# Nanobody design against UPF0235 protein EPO00_11490

The nanobody covered a patch of strands and an adjoining short helix on its target, UPF0235 protein EPO00_11490 from Chloroflexota. The strands offered aliphatic side chains and arginines, while the helical end offered serines, prolines and a nearby glutamate.

Target sequence: MSRPDDRARIPVRVTPRAGRDGIDGVVDGHLRVRVAVAPIDGAANAAVERLIGEALGIPPSSVATIRGARSRSKVIVIIGISPATITARWPGLVV

Starting nanobody (VHH): EVQLVESGGGVVQPGGSLRLSCAASGFTFGIRRMYWYRQAAGIERELIASILEDGSTYYVDSVKGRFTISRDNSENTMYLQMNSLRAEDTGLYYCASLIIYLDEYGSVDLYWGQGTLVTVSS

In silico complex, binder last:
């Protein structure tokens, strides 16, 4: 069953109140992302979206939090990127 | 039914201005992430501007400083003000909206309008 090639949906686990923002790679099928802020407000979602956009070389506005906006466990959609590209970039990520 | 209808395209000389509109219906407009894309002949659609749920905006470098995205939630309408137009801005301009369904699987769709043609020529 093929998915639309113009977007990918990924699970993200956020580590809040870290010293620096960053992406730590894949653990247990989730992309682990560190943010300096609490995970429960718009600033955390914006930081996660920016970090993923930077890592992929795409506009941050093409990265959207679609579930878990107030949670450490988030679902993120990435517009303009195929699931295959995500799997190649982050092996082991559930896509 | 979700509908997006673009208007405001036309023929304009280089250096001119146009204001595009995107009238939306069939969903709650005011909190949706909205986009403008353009497609020149022989090229894939490219994102050029975005307006996010909180009102923040993004522009690709080629239009930054010349184009302004905005929206009016009371009219369910998004706009693209295009100034200092150049020949390379010629193309079909689409609006798009990301729609997130409240189902148990978190379904997501990207909806498109039919486009409005902008031609910049002498």
């Amino acid at each position: 069953m093929s998915r639309p090639d113009d977007r990918a949906r990924i699970p993200v686990r956020v580590t809040p109140r870290a010293g620096r923002d960053g992406i730590d790679g894949v653990v247990d099928g989730h992309l682990r992302v560190r943010v300096a802020v609490a995970p429960i407000d718009g600033a955390a979602n914006a930081a996660v979206e920016r970090l993923i956009g930077e890592a992929l070389g795409i506009p941050p506005s093409s990265v959207a939090t679609i579930r878990g906006a107030r949670s450490r466990s988030k679902v993120i959609v990435i517009i303009g990127i195929s699931p295959a590209t995500i799997t190649a970039r982050w092996p082991g990520l559930v896509v | 039914e979700v509908q997006l209808v673009e208007s405001g395209g036309g023929v304009v000389q280089p250096g001119g201005s146009l204001r595009l509109s995107c009238a939306a219906s069939g969903f709650t407009f005011g909190i949706r992430r909205m986009y403008w894309y353009r497609q020149a002949a022989g090229i894939e659609r490219e994102l050029i501007a975005s307006i996010l749920e909180d009102g923040s905006t993004y522009y690709v470098d080629s239009v930054k400083g010349r184009f302004t995205i905005s929206r009016d939630n009371s009219e369910n309408t998004m706009y693209l003000q295009m100034n200092s137009l150049r020949a390379e801005d010629t193309g079909l301009y689409y609006c798009a909206s990301l729609i997130i369904y409240l189902d148990e699987y978190g379904s997501v769709d990207l909806y498109w309008g039919q486009g409005t043609l902008v031609t910049v020529s002498s």

Numbering is sequential along each chain and follows no antibody scheme. All structures and outcomes were computed, so the rankings describe predicted interface quality, untested by experiment. Each mutant was made from the best design so far, the incumbent, and compared with it.

1. Binder Arg33 in CDR1 was swapped to Lys. The arginine formed a salt bridge with target Glu49, hydrogen-bonded to the backbone of Ser61 and Val63, and rested against Ala64. The mutant ranked far lower than the starting design and could not be placed reliably on the target. Lysine kept the charge, so the reach and hydrogen-bonding pattern of the guanidinium group probably mattered.

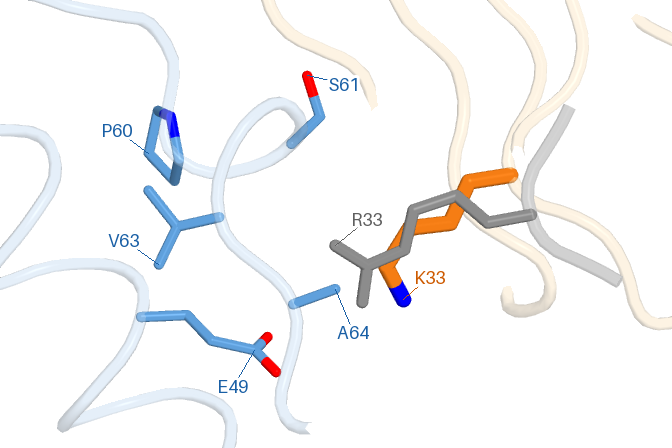
Binder Arg33 to Lys, with the old side chain gray, the new one orange, and target Glu49, Ser61, Val63 and Ala64 blue. The close-ups each come from a single predicted structure, whose polar contacts are dashed; the text follows the consensus of the predictions, so the two can differ.

2. Binder Tyr58 to Ile replaced a CDR2 ring that lay against target Pro60 and Ser61. The calculation strongly disfavored this swap and gave no dependable binding geometry. Aromatic faces stack well on proline, and a shorter, branched side chain may have been unable to cover the same surface.

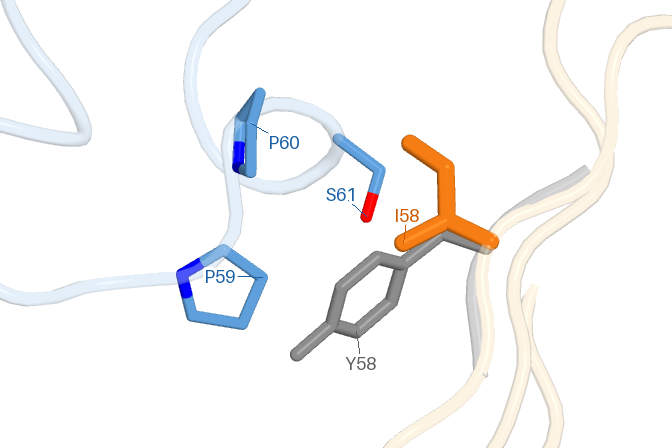
Binder Tyr58 to Ile, laid onto the earlier design's pose, with target Pro59, Pro60 and Ser61.

3. In CDR3, binder Val108 was changed to Pro. Valine touched target Ile66, and its backbone hydrogen-bonded to target Arg7. This mutant scored far below the incumbent, and its position on the target was uncertain. Proline lacks an amide hydrogen and restricts the backbone, which could have distorted this stretch of the loop.

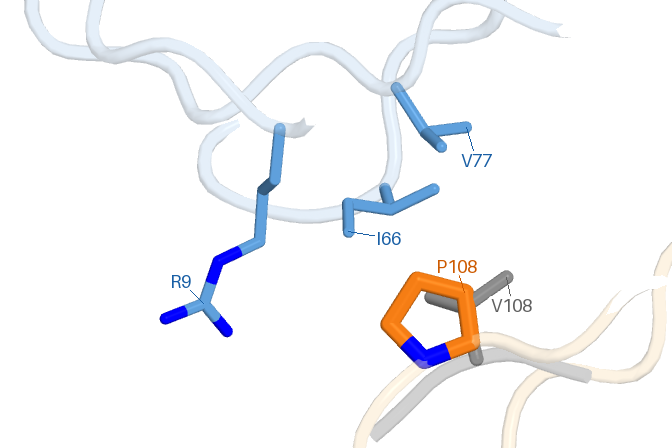
Binder Val108 to Pro, with target Arg9, Ile66 and Val77.

4. Binder Ser107 to Thr added a methyl group to a CDR3 residue that only grazed target Arg9. The mutant ranked about level with the incumbent and was not kept. Threonine made the same marginal contact, suggesting that the extra methyl had little to gain or disturb.

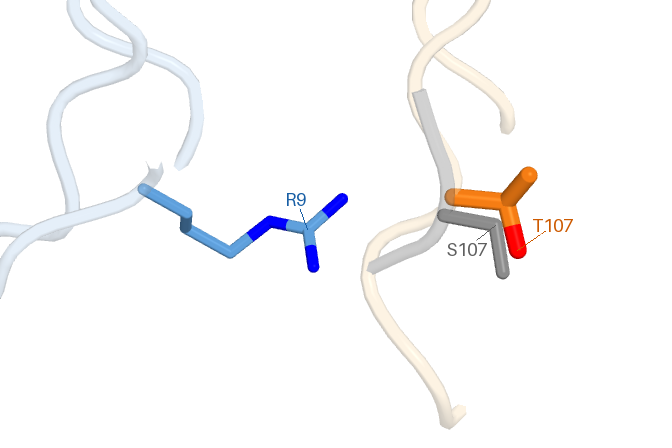
Binder Ser107 to Thr, with target Arg9.

5. Binder Leu98, a CDR3 residue in contact with target Ile79, was swapped to Tyr. The result ranked much lower, with no trustworthy model of the complex. A long, rigid ring with a polar tip may have fitted poorly where leucine met the aliphatic face of the strand.

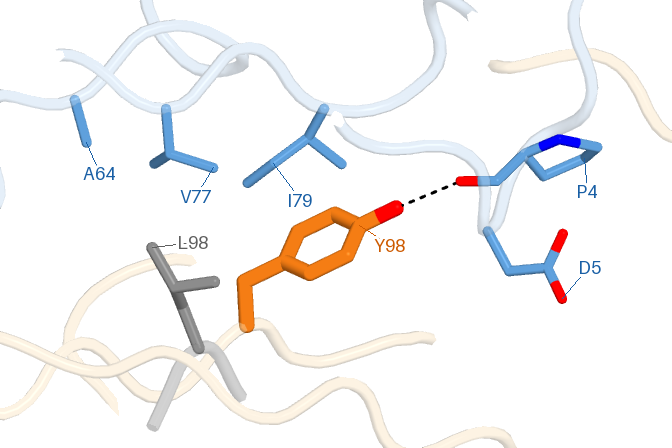
Binder Leu98 to Tyr, with target Pro4, Asp5, Ala64, Val77 and Ile79.

6. Binder Leu98 to Val put a smaller aliphatic residue at the same contact with target Ile79. It scored far below the incumbent, and no clear binding mode emerged. Hydrophobicity alone was apparently insufficient, perhaps because valine was too short to reach the target surface.

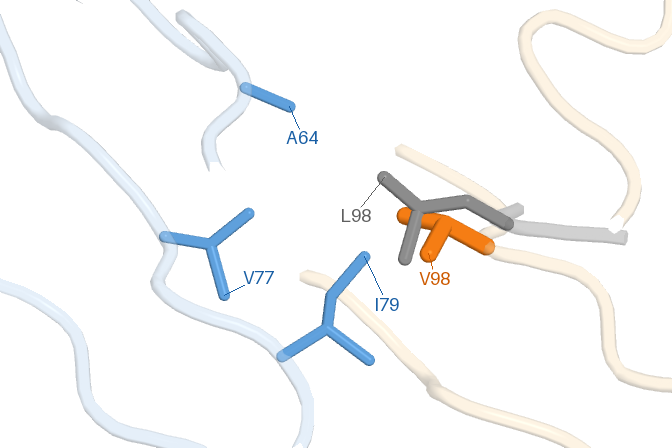
Binder Leu98 to Val, with target Ala64, Val77 and Ile79.

7. This mutant combined binder Leu98 to Met with Tyr105 to Trp. Leu98 sat against target Ile79, while the backbone of Tyr105 hydrogen-bonded to target Arg9. The pair was disfavored by the calculation, and its contacts could not be assigned with confidence. The drop was smaller than with tyrosine or valine at position 98, possibly because methionine better resembles leucine, but the effects of the two swaps could not be separated.

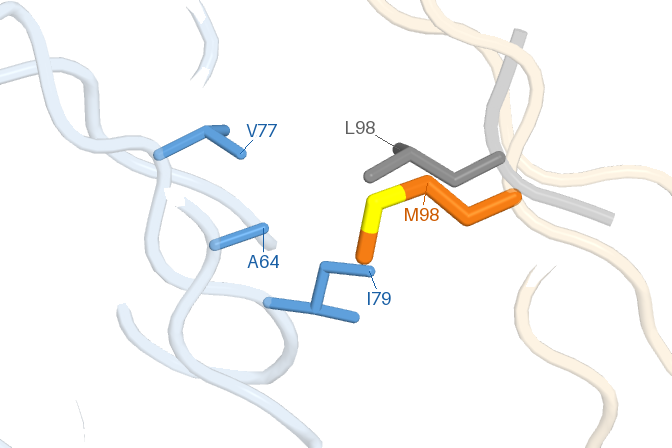
Binder Leu98 to Met, with target Ala64, Val77 and Ile79.

8. Binder Val108 to Ala trimmed the residue that touched target Ile66 and made a backbone hydrogen bond to target Arg7. The mutant ranked higher and became the incumbent, so Ala108 was carried forward. Alanine still met Ile66, although the bond to Arg7 was absent from this model and binder Tyr58 lost contact with target Pro60. These contacts did not explain the gain; a smaller side chain may simply have let the loop settle more easily.

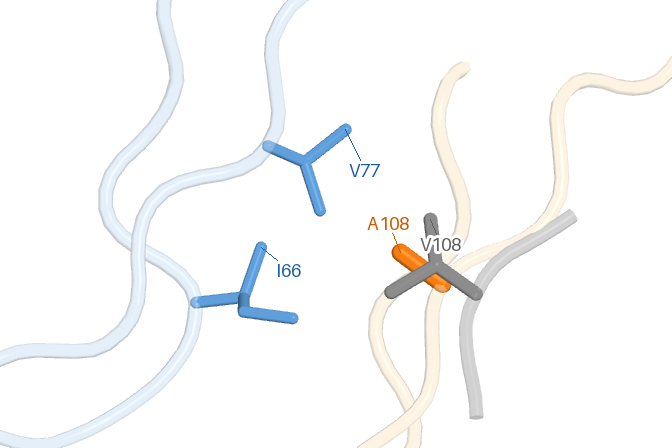
Binder Val108 to Ala, with target Ile66 and Val77.

9. Binder Tyr58 to Ser was paired with Tyr105 to Asp. In the new incumbent, Tyr58 leaned on target Pro59 and Tyr105 only brushed target Arg9. The calculation heavily disfavored the mutant and left its placement unresolved. Loss of the ring at position 58 was a plausible cause, in line with the isoleucine swap, though Asp105 may have contributed.

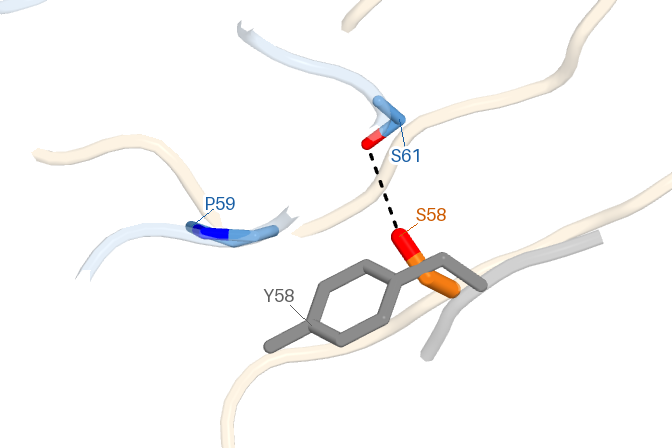
Binder Tyr58 to Ser, with target Pro59 and Ser61.

10. Binder Tyr58 to Val and Ile100 to Ala were made together. The tyrosine contacted target Pro59, and the CDR3 isoleucine contacted target Ile66. This combination ranked far lower and yielded no reliable complex. Both swaps removed nonpolar surface, so packing could have suffered beside the helix, on the strand or at both sites.

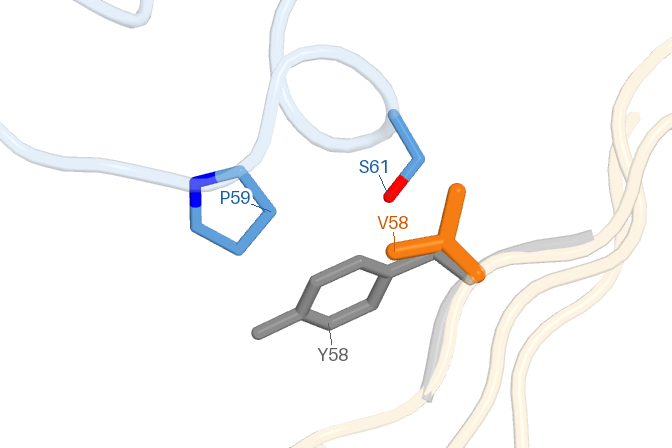
Binder Tyr58 to Val, laid onto the earlier design's pose, with target Pro59 and Ser61.

11. Binder Ile31 to Leu and Met34 to Glu changed CDR1 residues that had no persistent contact with the target. The mutant scored above the incumbent and replaced it, with both swaps carried forward alongside Ala108. Neither new residue engaged the target steadily. Elsewhere, binder Tyr58 gained a contact with target Ser61 as binder Leu52 lost its own, and binder Asp103 lost a backbone hydrogen bond to target Arg67. The benefit was presumably indirect, perhaps through loop positioning, and could not be assigned to either swap.

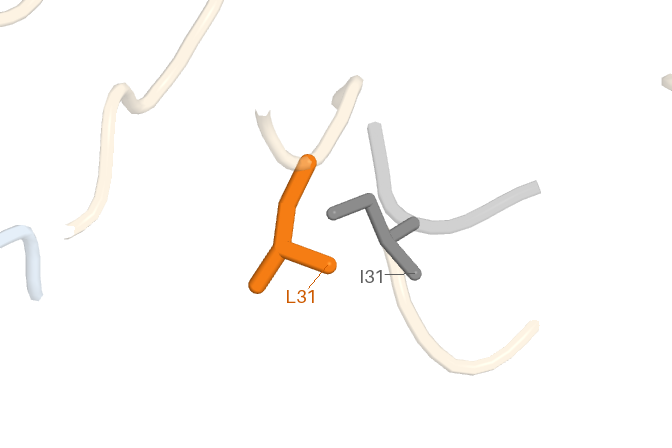
Binder Ile31 to Leu, with no target residue close enough to be drawn.

12. Binder Gly106, whose backbone hydrogen-bonded to target Arg9, was swapped to Leu. The mutant ranked lower. Leucine preserved that bond and reached target Arg67 and Val75, while binder Leu52 regained contact with target Ser61. The added packing did not account for the decline. Glycine may have allowed a CDR3 backbone shape that was strained with a side chain present.

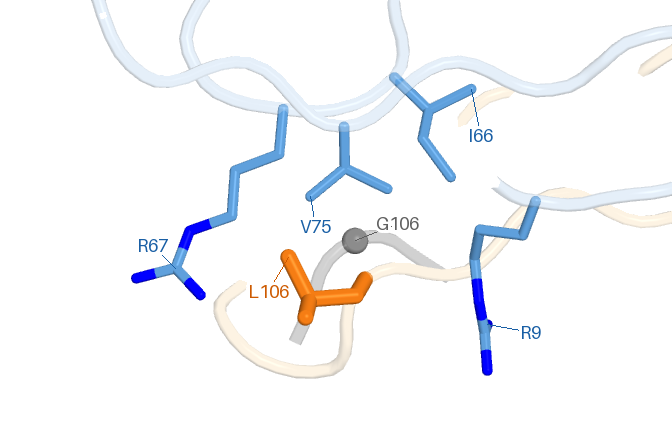
Binder Gly106 to Leu, with target Arg9, Ile66, Arg67 and Val75.

13. Binder Ile100 to Leu moved the branch point of the side chain resting on target Ile66. It scored far below the incumbent. Leucine touched target Ala64 as well as Ile66, and binder Leu52 returned to target Ser61. However, binder Tyr35 and Tyr58 lost their packing against Ser61, and binder Trp112 parted from target Asp5. The altered shape may have shifted the whole nanobody at the expense of these aromatic contacts.

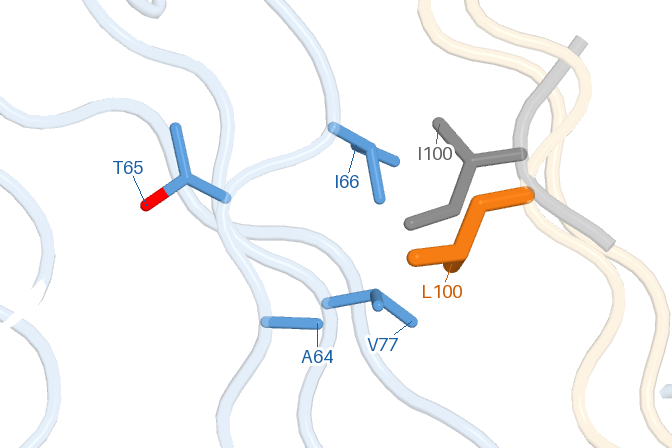
Binder Ile100 to Leu, with target Ala64, Thr65, Ile66 and Val77.

14. Binder Arg33 to Ser came with Gly106 to Val. Arg33 engaged target Glu49, Ser61, Val63 and Ala64, and the Gly106 backbone bonded to target Arg9. The pair was strongly disfavored, and the calculation found no convincing orientation for it. Serine could hardly reproduce the arginine's salt bridge, and valine may have constrained CDR3; earlier swaps at both positions made either explanation plausible.

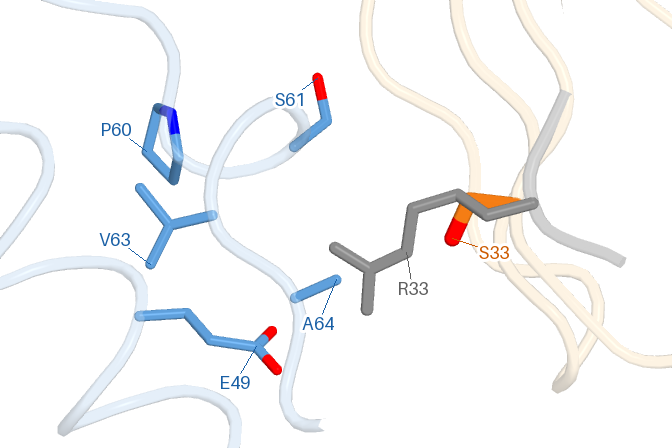
Binder Arg33 to Ser, laid onto the earlier design's pose, with target Glu49, Ser61, Val63 and Ala64.

15. Binder Arg33 to Met placed a long, neutral side chain where arginine paired with target Glu49 and bonded to the backbone of Ser61 and Val63. The mutant ranked much lower, with its binding geometry in doubt. Methionine could supply neither charge nor hydrogen-bond donors. Together with the lysine result, this pointed to a need for the guanidinium group itself.

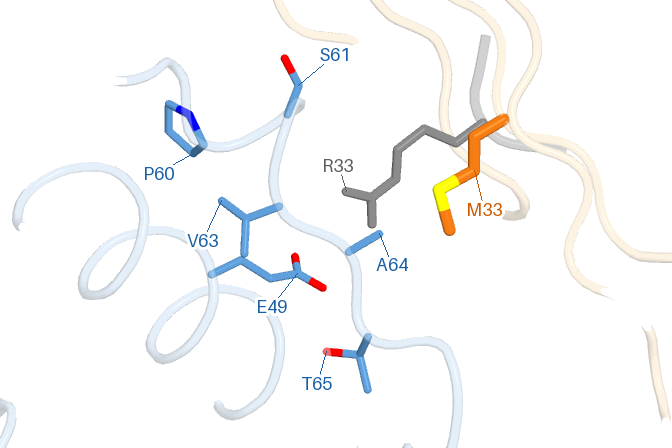
Binder Arg33 to Met, with target Glu49, Ser61, Val63 and Ala64.

16. Binder Tyr35 to Arg was combined with Asp109 to Arg. Tyr35, in CDR1, hydrogen-bonded to the backbone of target Ser61 and lay against Ser61 and Ile79; Asp109, in CDR3, formed a salt bridge with target Arg7. The mutant scored below the incumbent. Arg35 kept the backbone bond and added a hydrogen bond to target Ser62 but lost the ring's packing, while Arg109 scarcely met Arg7. Other contacts came and went, with binder Ala108 and Leu110 leaving target Ile66 and Ile79, respectively. Reduced nonpolar packing and the broken salt bridge were both possible causes.

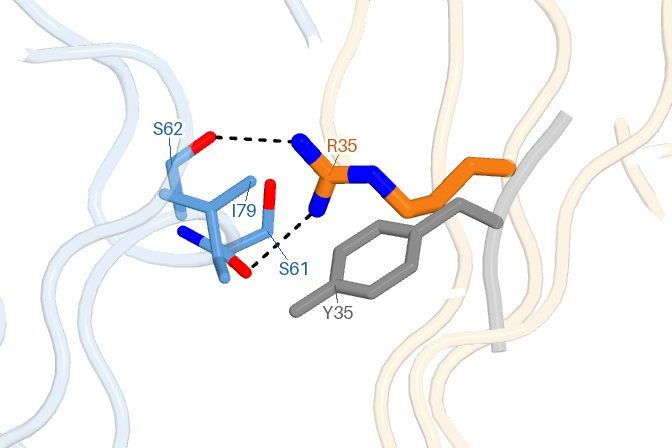
Binder Tyr35 to Arg, with target Ser61, Ser62 and Ile79.

17. Binder Asp109 to Glu lengthened the acidic partner of target Arg7. The ranking was essentially unchanged, and the incumbent kept its aspartate. Glutamate formed the same salt bridge, suggesting that the pair was flexible enough to absorb an extra methylene group.

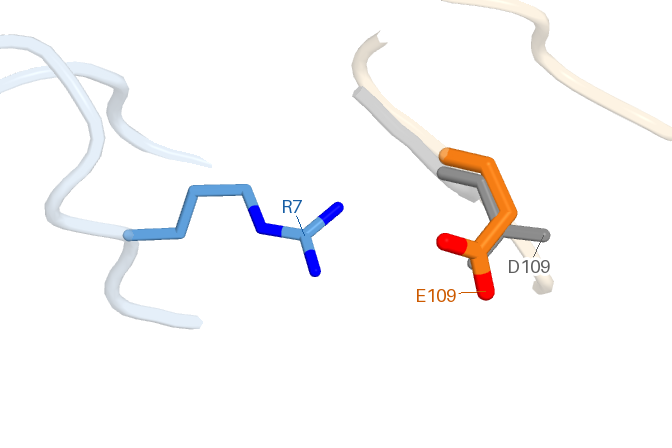
Binder Asp109 to Glu, with target Arg7.

18. Binder Tyr35 to Asp replaced the residue that spanned target Ser61 and Ile79 and bonded to the Ser61 backbone. The calculation disfavored it by a wide margin and produced no settled arrangement of the complex. Aspartate was probably too short to span the site, and its charge would have been poorly suited to the nonpolar Ile79.

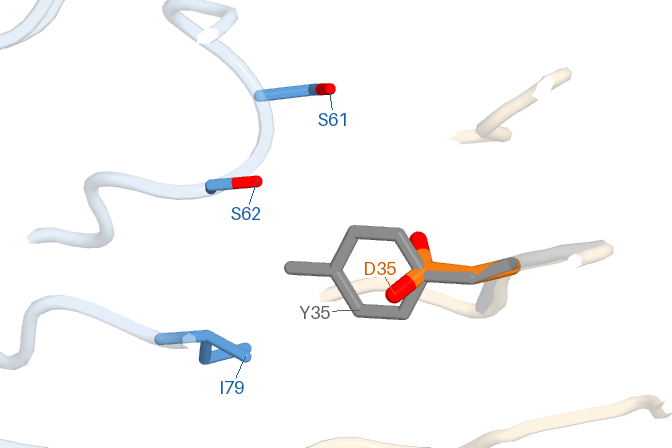
Binder Tyr35 to Asp, laid onto the earlier design's pose, with target Ser61, Ser62 and Ile79.

The best design was mutant 11, which carried Ile31 to Leu, Met34 to Glu and Val108 to Ala. It ranked far higher than the start, and its interface was predicted with moderate confidence.

Final nanobody: EVQLVESGGGVVQPGGSLRLSCAASGFTFGLRREYWYRQAAGIERELIASILEDGSTYYVDSVKGRFTISRDNSENTMYLQMNSLRAEDTGLYYCASLIIYLDEYGSADLYWGQGTLVTVSS

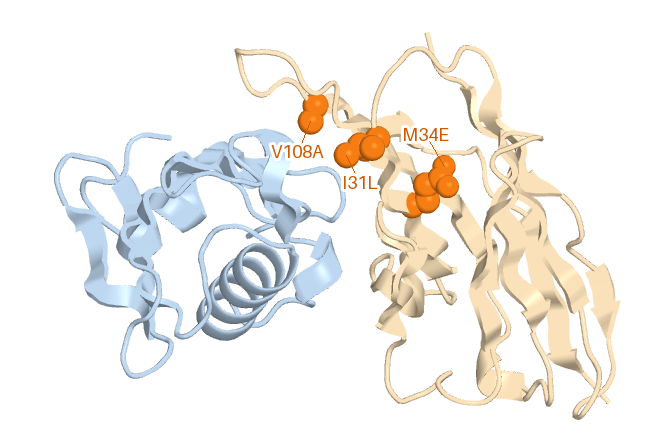
The final complex, with the target pale blue, the binder pale orange and the side chains that differ from the start as orange spheres.

Around the target's short helix, the predictions favored arginine at binder position 33, where it paired with target Glu49 and bonded to the target backbone. They also favored tyrosines at binder positions 35 and 58, the first spanning target Ser61 and Ile79 and the second covering Pro59 and Ser61. Every mutant that replaced one of these three ranked lower.

Along the strands, the predictions favored aliphatic side chains of particular shapes: binder Leu98 against target Val77 and Ile79, and binder Ile100 and the small Ala108 against target Ile66. In the final model, the backbone of binder Glu104, Gly106 and Ala108 hydrogen-bonded to target Arg67, Arg9 and Arg7, respectively. Either acidic residue at binder position 109 suited target Arg7, and position 107 accepted serine or threonine. Binder Leu31 and Glu34 were favored as a pair despite making no steady target contact.

The predictions argued against proline at binder position 108, bulky replacements for Gly106 and charged replacements for Tyr35. They also argued against assuming that a similar side chain would do, since Arg33 to Lys, Leu98 to Val and Ile100 to Leu each brought a large loss in predicted interface quality.